Computed substitutions in a minibinder against a methyltransferase-related protein

The target was the methylated-DNA-protein-cysteine methyltransferase-related protein from unclassified Marinomonas, whose sequence here may be one domain of it. The binding site posed a mixed chemical problem: a greasy patch on its helices lay beside a loop rich in polar and acidic groups, with charged side chains at the edges. A binder had to bury non-polar surface in one part and satisfy charge and hydrogen bonding in another. Structures and outcomes alike were computed, and no experiment stands behind them.

Target sequence: MSNQAMEQFKLVLFTQLHHIPKGELITYGGLAKRSGQANYARQVGRILKMLPKDTELPWFRVVKSNYEIAFEQDSDAYIRQKTLLEAEGWLIKGQKIKKA

Starting minibinder, 79 residues: NEERREAERFLRRLLRKMSEALREKVEELERDPEGRRKLAEIVERIFRALERSGIPFSVFVEAFKYELQELAEEMERRQ

The two are predicted to dock like this:
Amino acid sequence: MSNQAMEQFKLVLFTQLHHIPKGELITYGGLAKRSGQANYARQVGRILKMLPKDTELPWFRVVKSNYEIAFEQDSDAYIRQKTLLEAEGWLIKGQKIKKA
Amino acid sequence: NEERREAERFLRRLLRKMSEALREKVEELERDPEGRRKLAEIVERIFRALERSGIPFSVFVEAFKYELQELAEEMERRQ
């Protein structure tokens, strides 16, 4: 894949992520597909992990295909995602995300 | 010269949407000639992309913050 194609993919990805509404979730694979590269779920995960800590993009609405948080429970990322999801009305038990 | 002034105005728009920590990273990069050159390339690339698309400005702010973070990490590894 060319650098130009990767740059384009990131812009489309951030646009798709920007538009995921409050109270909704998408999987890494679903976001990759919506962004034009269905086979890029791992790349989506890598890109999202590198977002600045002050990002306004709703990275926390992106989850594993089994509706679980991907981060280890002792990680800063897990704690942040859990807090943000709870604020939107989700119930979090361990890795699992449930509608309240 | 005209392009330079446009790029500088665009950079100021981006900086107003960023945290103080990220603004400090921009200042740090500008003190290094290679960092300054690469930062200018990022600003110009994102500015041109904004002119040619209907993508929201807030998305371009996030893209700039992402690339700025990557550049800062690259410059640290070179040291």
């Amino acid at each position: 894949m060319s650098n130009q194609a990767m740059e384009q993919f990131k812009l489309v990805l951030f646009t798709q992520l920007h538009h995921i509404p409050k109270g909704e979730l998408i999987t890494y694979g679903g976001l990759a597909k919506r962004s034009g590269q269905a086979n890029y779920a791992r790349q989506v995960g890598r890109i999202l992990k590198m977002l600045p800590k002050d990002t306004e993009l709703p990275w926390f609405r992106v989850v594993k295909s089994n509706y679980e948080i991907a981060f280890e429970q002792d990680s800063d990322a897990y704690i942040r995602q859990k807090t943000l999801l709870e604020a939107e009305g989700w119930l979090i038990k361990g890795q699992k995300i449930k509608k309240a | 010269n005209e392009e330079r002034r446009e790029a500088e105005r665009f950079l100021r728009r981006l900086l107003r949407k960023m945290s103080e920590a990220l603004r400090e990273k921009v200042e740090e990069l500008e003190r290094d000639p290679e960092g300054r050159r690469k930062l200018a390339e990022i600003v110009e690339r994102i500015f041109r992309a904004l002119e040619r698309s209907g993508i929201p400005f807030s998305v371009f702010v996030e893209a700039f913050k992402y690339e700025l973070q990557e550049l800062a990490e690259e410059m640290e590894r070179r040291q």

On the target, Leu11, Phe14, Ile47, Met50 and Leu51 formed the greasy part, Asp54, Thr55 and Glu56 the polar loop, and Glu7 and Lys10 the charged edge. The starting design met them mostly through its helix 4. It served as the first reference, and each mutant was compared with the reference of its time.

The first mutant carried serine in place of Leu22, a helix 2 residue that only grazed the target's Asp54. Against the target, this variant was predicted to perform worse than the reference, which was kept. The serine could not be placed with confidence, and so slight a contact does not explain the loss.

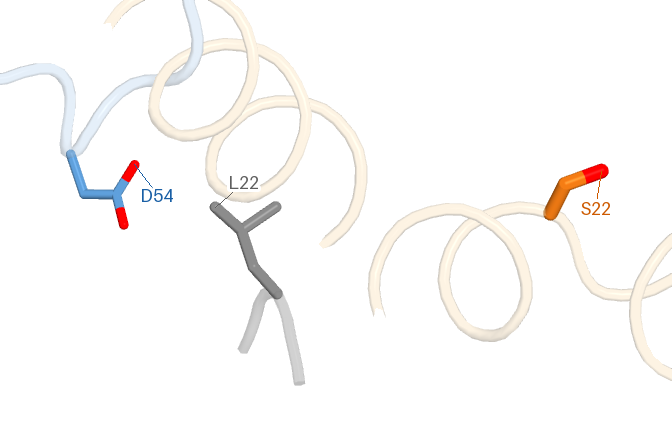
Serine in place of Leu22 on the binder, laid onto the earlier design's pose, with the old side chain gray, the new one orange and the target's Asp54 blue. These views use one predicted model apiece and draw its polar contacts as dashes; the text goes by what most predictions agree on, which may be fewer bonds.

The next mutant had arginine in place of Lys65, a helix 4 residue whose side chain formed a salt bridge with the target's Asp54 and a hydrogen bond to its backbone. Predicted binding was at parity with the reference, which stayed unchanged. Arg65 kept the salt bridge, lost the backbone hydrogen bond and lay against the target's Pro52. Retention of the positive charge probably accounts for the similar result.

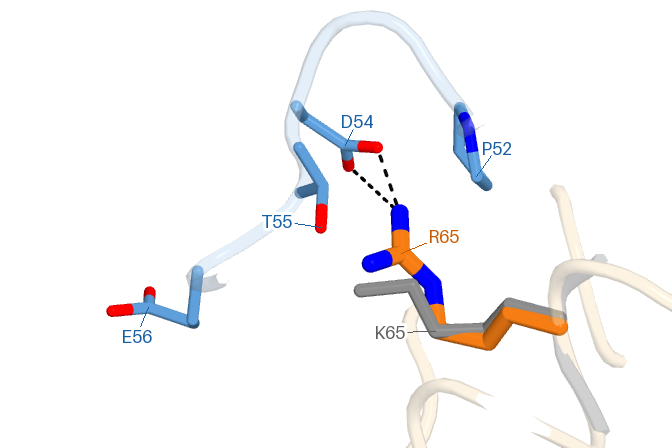
Arginine in place of Lys65 on the binder, with the target's Pro52, Asp54, Thr55 and Glu56.

Phenylalanine in place of Glu62 came next. On helix 4, Glu62 hydrogen-bonded to the target's Thr55 and to the backbone of Glu56, and touched Leu57, although its charge sat close to the like charge of Glu56. The predicted effect was unfavorable for binding, and the reference was retained. Phe62 had no reliable modelled position; a non-polar ring cannot replace the hydrogen bonds of the acid, which may be the reason.

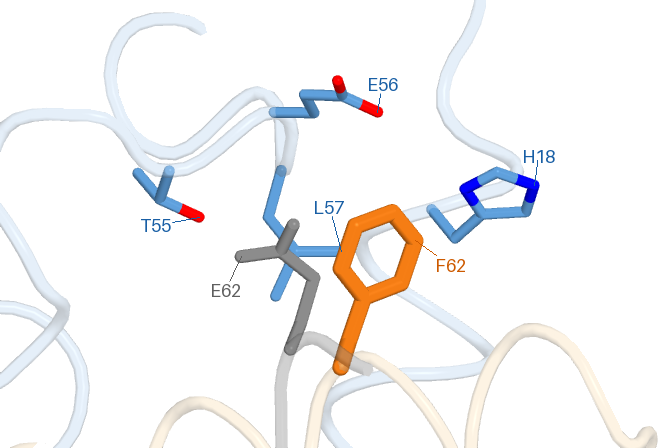
Phenylalanine in place of Glu62 on the binder, with the target's His18, Thr55, Glu56 and Leu57.

Two substitutions were then combined: aspartate in place of Glu62, with the contacts just described, and tryptophan in place of Tyr66. Tyr66, also on helix 4, lay against the target's Lys10, Phe14, Ile47, Met50 and Leu51. The pair was predicted to disfavor complex formation, and the reference stood. Neither new side chain was modelled with confidence. Aspartate is shorter and tryptophan larger than the residue each replaced, but the loss cannot be assigned to either one.

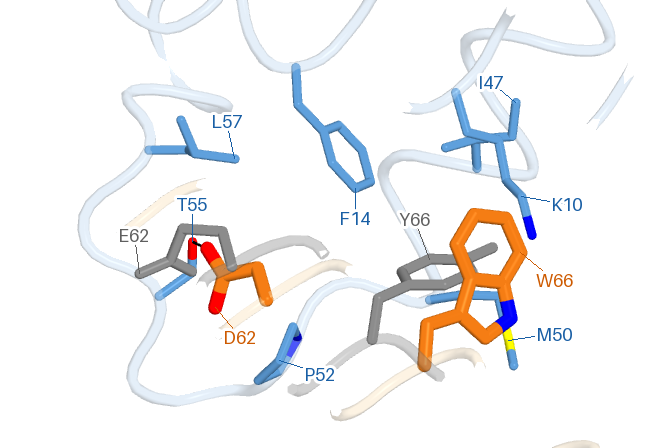
Tryptophan in place of Tyr66 and aspartate in place of Glu62 on the binder, with the target's Lys10, Phe14, Ile47, Met50, Pro52, Thr55 and Leu57.

Another double mutant had phenylalanine in place of Arg45, a helix 3 residue in a salt bridge with the target's Glu7, and asparagine in place of Phe60, a helix 4 residue resting on the target's Leu11. Against the target, it was predicted to perform better than the reference and became the new one. Phe45 now touched both Glu7 and Leu11, while Asn60 made no steady contact; elsewhere, the binder's Glu67 gained a salt bridge with the target's Lys10. Phe45 may have taken over the non-polar contact with Leu11, but the two effects were not separated.

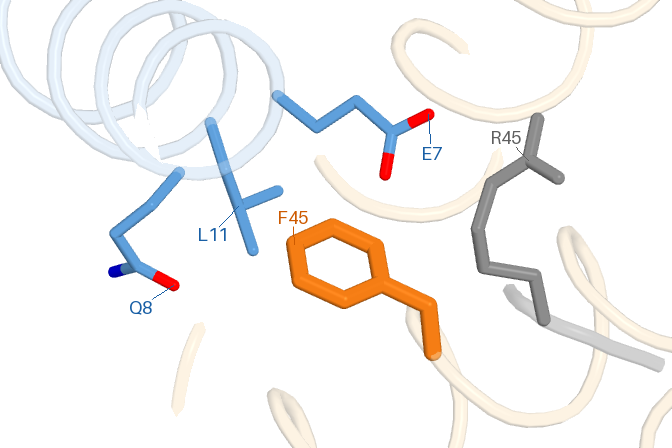
Phenylalanine in place of Arg45 on the binder, with the target's Glu7, Gln8 and Leu11.

In the new reference, asparagine was placed at Val59, a helix 4 residue set against the target's Phe14, Thr15 and His18. The binding prediction showed a large loss, and the reference was kept. Asn59 could not be positioned reliably. A polar amide in place of a compact non-polar side chain probably suits the neighborhood of Phe14 poorly.

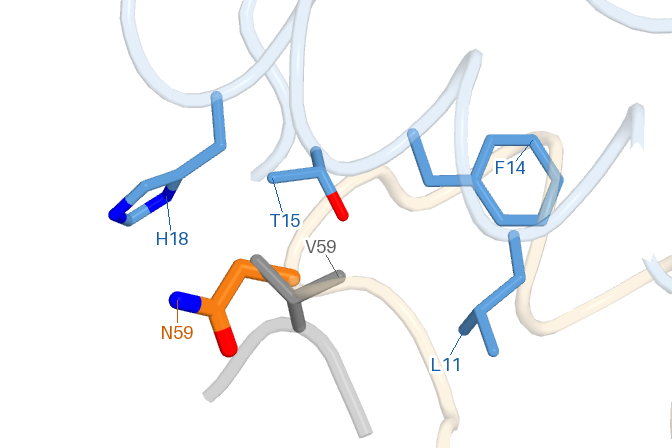
Asparagine in place of Val59 on the binder, laid onto the earlier design's pose, with the target's Leu11, Phe14, Thr15 and His18.

Isoleucine in place of Tyr66 followed. In this reference, Tyr66 held its contacts with the target's Lys10, Phe14, Ile47, Met50 and Leu51 and also hydrogen-bonded to the backbone of Ile47. The predicted effect was strongly unfavorable, so the reference remained. No dependable pose was obtained for Ile66. Isoleucine is non-polar but smaller and not aromatic, which suggests that greasiness alone was not enough here.

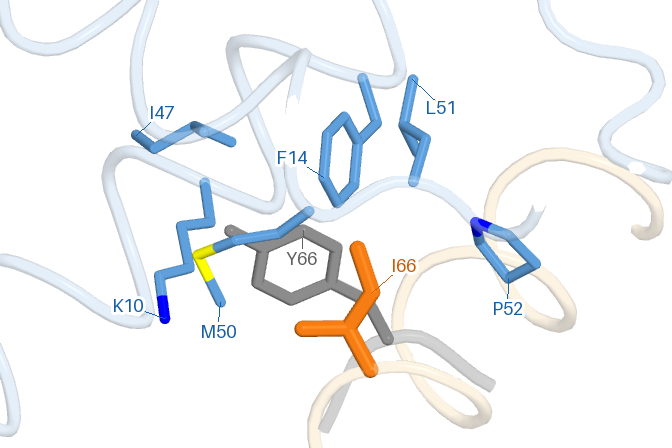
Isoleucine in place of Tyr66 on the binder, with the target's Lys10, Phe14, Ile47, Met50, Leu51 and Pro52.

Glutamine was then substituted for Glu62, which still hydrogen-bonded to the target's Thr55 and the backbone of Glu56. The mutant was predicted to disfavor complex formation by a wide margin, and the reference did not change. Gln62 was not confidently placed. Since glutamine nearly matches glutamate in size, the missing negative charge is the likely cause, despite the nearby Glu56.

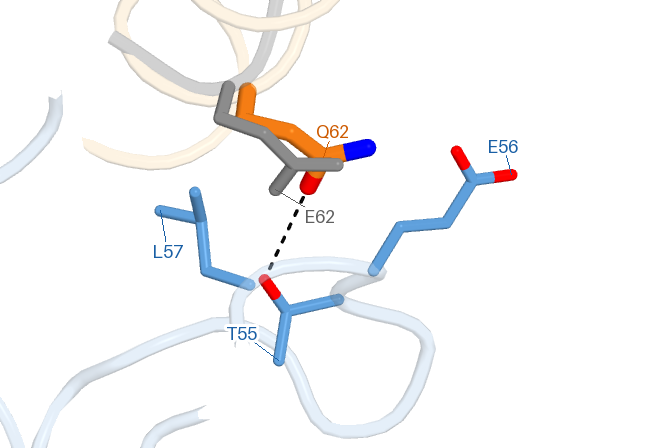
Glutamine in place of Glu62 on the binder, with the target's Thr55, Glu56 and Leu57.

Tyrosine in place of Leu50 altered a helix 3 residue that had no steady contact with the target. The variant was predicted to perform better than the reference and replaced it. Tyr50 made no steady contact either, so the interface offers no explanation.

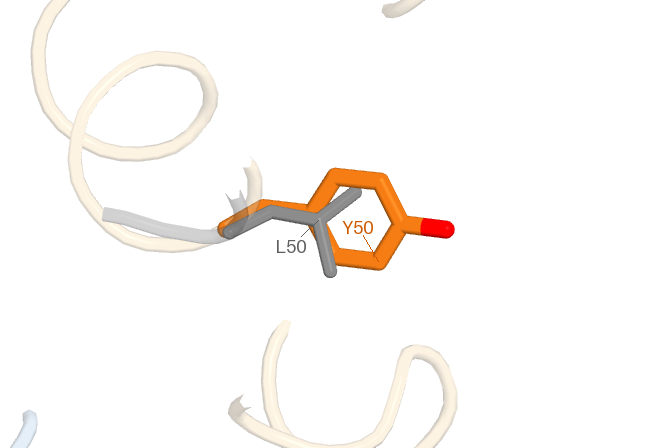
Tyrosine in place of Leu50 on the binder, with no target residue close enough to be drawn.

The next mutant had arginine in place of Gln69, a helix 4 residue whose side chain hydrogen-bonded to the backbone of the target's Met50. Predicted binding fell far below that of the reference, which was retained. Arg69 kept that hydrogen bond and lay against Met50, while the binder's Ile55 lost its contact with the target's Leu11. The larger, charged side chain may fit poorly beside non-polar Met50.

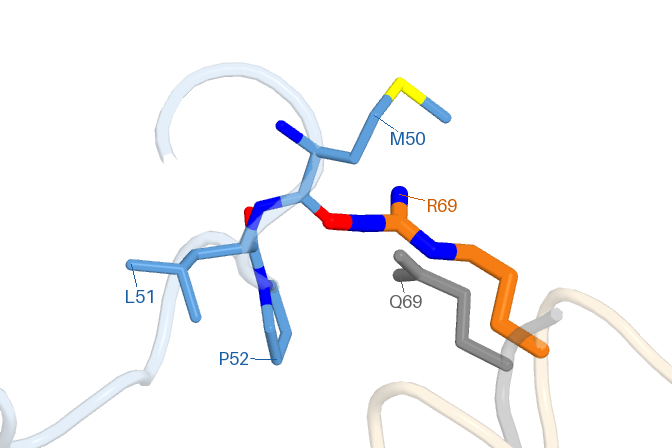
Arginine in place of Gln69 on the binder, with the target's Met50, Leu51 and Pro52.

Serine in place of Leu22 was tried again, now in a reference carrying Phe45, Tyr50 and Asn60, where Leu22 had no steady target contact. The predicted effect was favorable for binding, and the mutant became the reference. Ser22 touched nothing on the target; the binder's Lys65 gained packing against Asp54, and Tyr66 lost its hydrogen bond to the backbone of Ile47. These contacts do not explain why the outcome differed from that in the starting design.

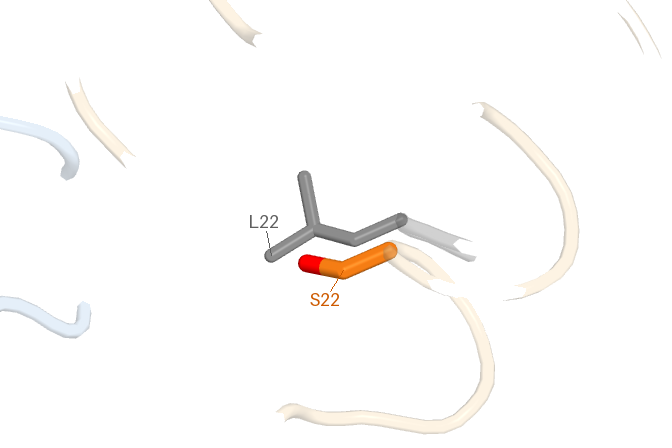
Serine in place of Leu22 on the binder, with no target residue close enough to be drawn.

Arginine in place of Gln69 was also repeated in the new reference, where Gln69 hydrogen-bonded to the backbone of the target's Met50 and touched Pro52. The substitution was predicted to disfavor complex formation, and the reference stayed. Arg69 hydrogen-bonded to the backbones of Met50 and Leu51, yet this did not bring a predicted gain. Its added size and charge remain the plausible drawback.

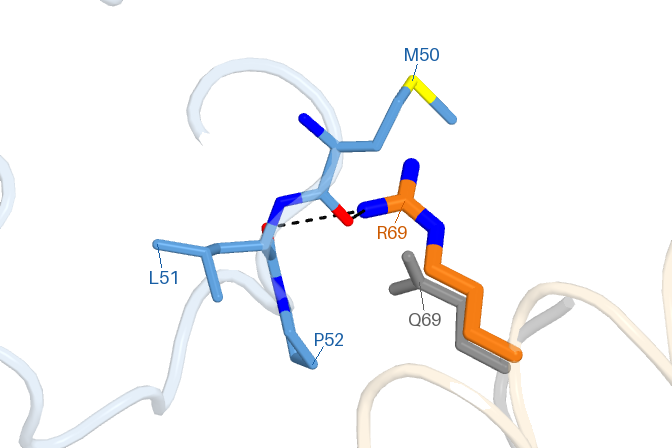
Arginine in place of Gln69 on the binder in the later reference, with the target's Met50, Leu51 and Pro52.

Phenylalanine in place of Tyr66 removed only a hydroxyl from the residue set against the target's Lys10, Phe14, Ile47, Met50 and Leu51. The mutant was predicted to perform on par with the reference, which was not replaced. Phe66 kept all five contacts and added Pro52, while the binder's Glu70 exchanged its salt bridge with Lys10 for packing on Met50. The retained aromatic ring probably explains the parity.

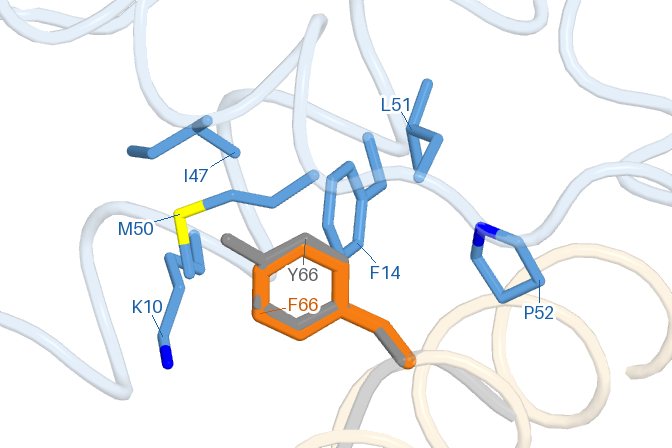
Phenylalanine in place of Tyr66 on the binder, with the target's Lys10, Phe14, Ile47, Met50, Leu51 and Pro52.

Asparagine in place of Glu62 tested the same acidic position, with its hydrogen bonds to the target's Thr55 and the backbone of Glu56. Predicted binding showed a large loss, and the reference was kept. Asn62 preserved both hydrogen bonds, but the binder's Lys65 lost its hydrogen bond to the backbone of Asp54. Asparagine is shorter and uncharged, so hydrogen bonding alone apparently did not suffice.

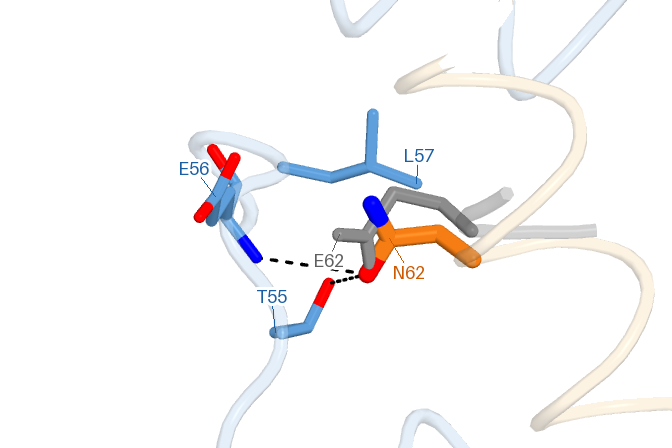
Asparagine in place of Glu62 on the binder, with the target's Thr55, Glu56 and Leu57.

Glutamate in place of Gln69 changed the residue that hydrogen-bonded to the backbone of the target's Met50 and touched Pro52. The predicted effect was strongly unfavorable, and the reference stood. Glu69 lost the hydrogen bond and only brushed Pro52. The two side chains are close in size, so the added negative charge is the likely reason.

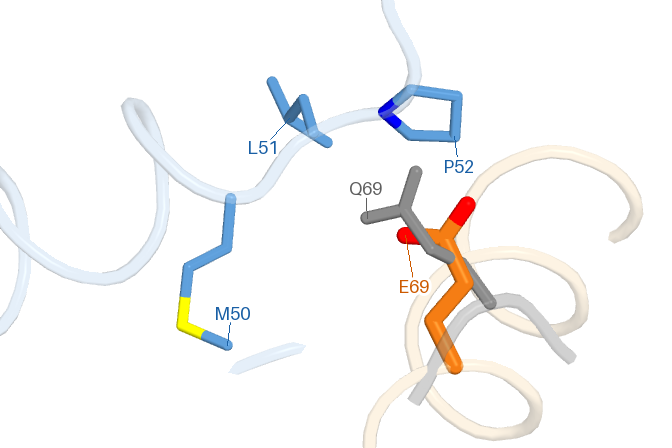
Glutamate in place of Gln69 on the binder, with the target's Met50, Leu51 and Pro52.

A further double mutant combined leucine in place of Asn60, which had no steady target contact, with phenylalanine in place of Tyr66, which lay against the target's Lys10, Phe14, Ile47, Met50 and Leu51. The pair was predicted to favor complex formation and became the reference. Leu60 made only a marginal contact with Leu11, and Phe66 kept all five of the tyrosine's contacts. As phenylalanine alone had given parity, Leu60 may have contributed, by itself or jointly, though its contact is too weak to explain the gain.

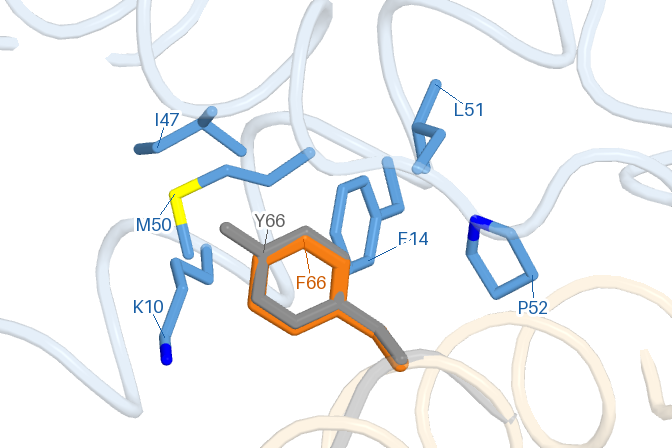
Phenylalanine in place of Tyr66 on the binder, with the target's Lys10, Phe14, Ile47, Met50, Leu51 and Pro52.

Serine in place of Glu62 and arginine in place of Gln69 were then introduced together, at the residues bonded to the target's Thr55 and Glu56 and to the backbone of Met50, respectively. Against the target, the pair was predicted to perform far worse than the reference, which was kept. Ser62 touched only Leu57, while Arg69 hydrogen-bonded to the backbones of Met50 and Leu51. The short, uncharged serine could not replace the glutamate's contacts, but the share of each substitution is unknown.

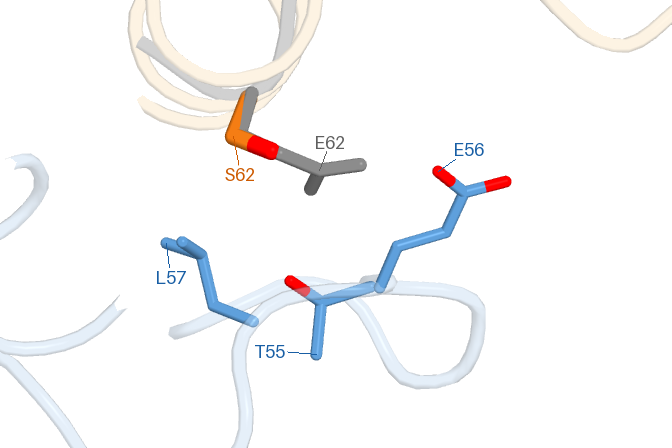
Serine in place of Glu62 on the binder, with the target's Thr55, Glu56 and Leu57.

The best design overall was therefore the mutant that brought in Leu60 and Phe66, which also carried Ser22, Phe45 and Tyr50. It was predicted to bind far better than the starting design.

Final design: NEERREAERFLRRLLRKMSEASREKVEELERDPEGRRKLAEIVEFIFRAYERSGIPFSVLVEAFKFELQELAEEMERRQ

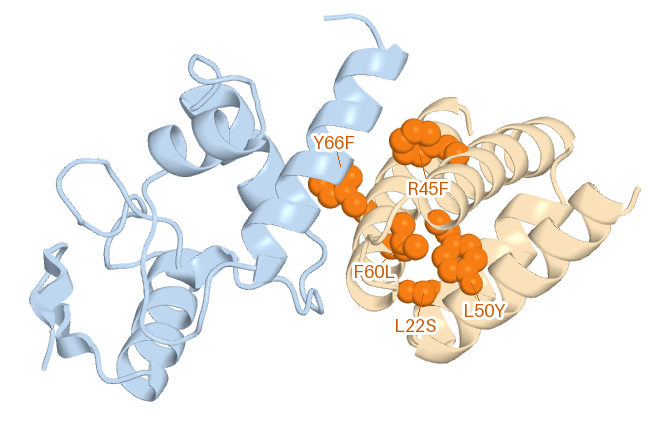
The whole final complex, with the target pale blue, the binder pale orange, and the side chains that differ from the start shown as orange spheres.

Taken together, the predictions favored a binder whose helix 4 carried most of the interface. Position 66 called for a phenylalanine or tyrosine ring against the target's Phe14, Ile47, Met50 and Leu51; isoleucine was strongly disfavored, and tryptophan was tested only alongside another change. Position 59 favored a compact non-polar residue such as valine over polar asparagine. Position 62 favored glutamate: phenylalanine, glutamine and asparagine each lowered the prediction alone, while aspartate and serine did so only in pairs. Position 69 favored neutral glutamine over arginine or glutamate, and position 65 a positive charge facing the target's Asp54, from either lysine or arginine. Phenylalanine at position 45 and leucine at position 60 belonged to favorable pairs, so their separate worth is less certain. Ser22 and Tyr50 helped in the predictions without steady target contacts, and Ser22 did so only in the later background. The substitutions to avoid were those that put a polar side chain against the greasy patch, removed the acid facing Thr55 and Glu56, or placed a charge at position 69.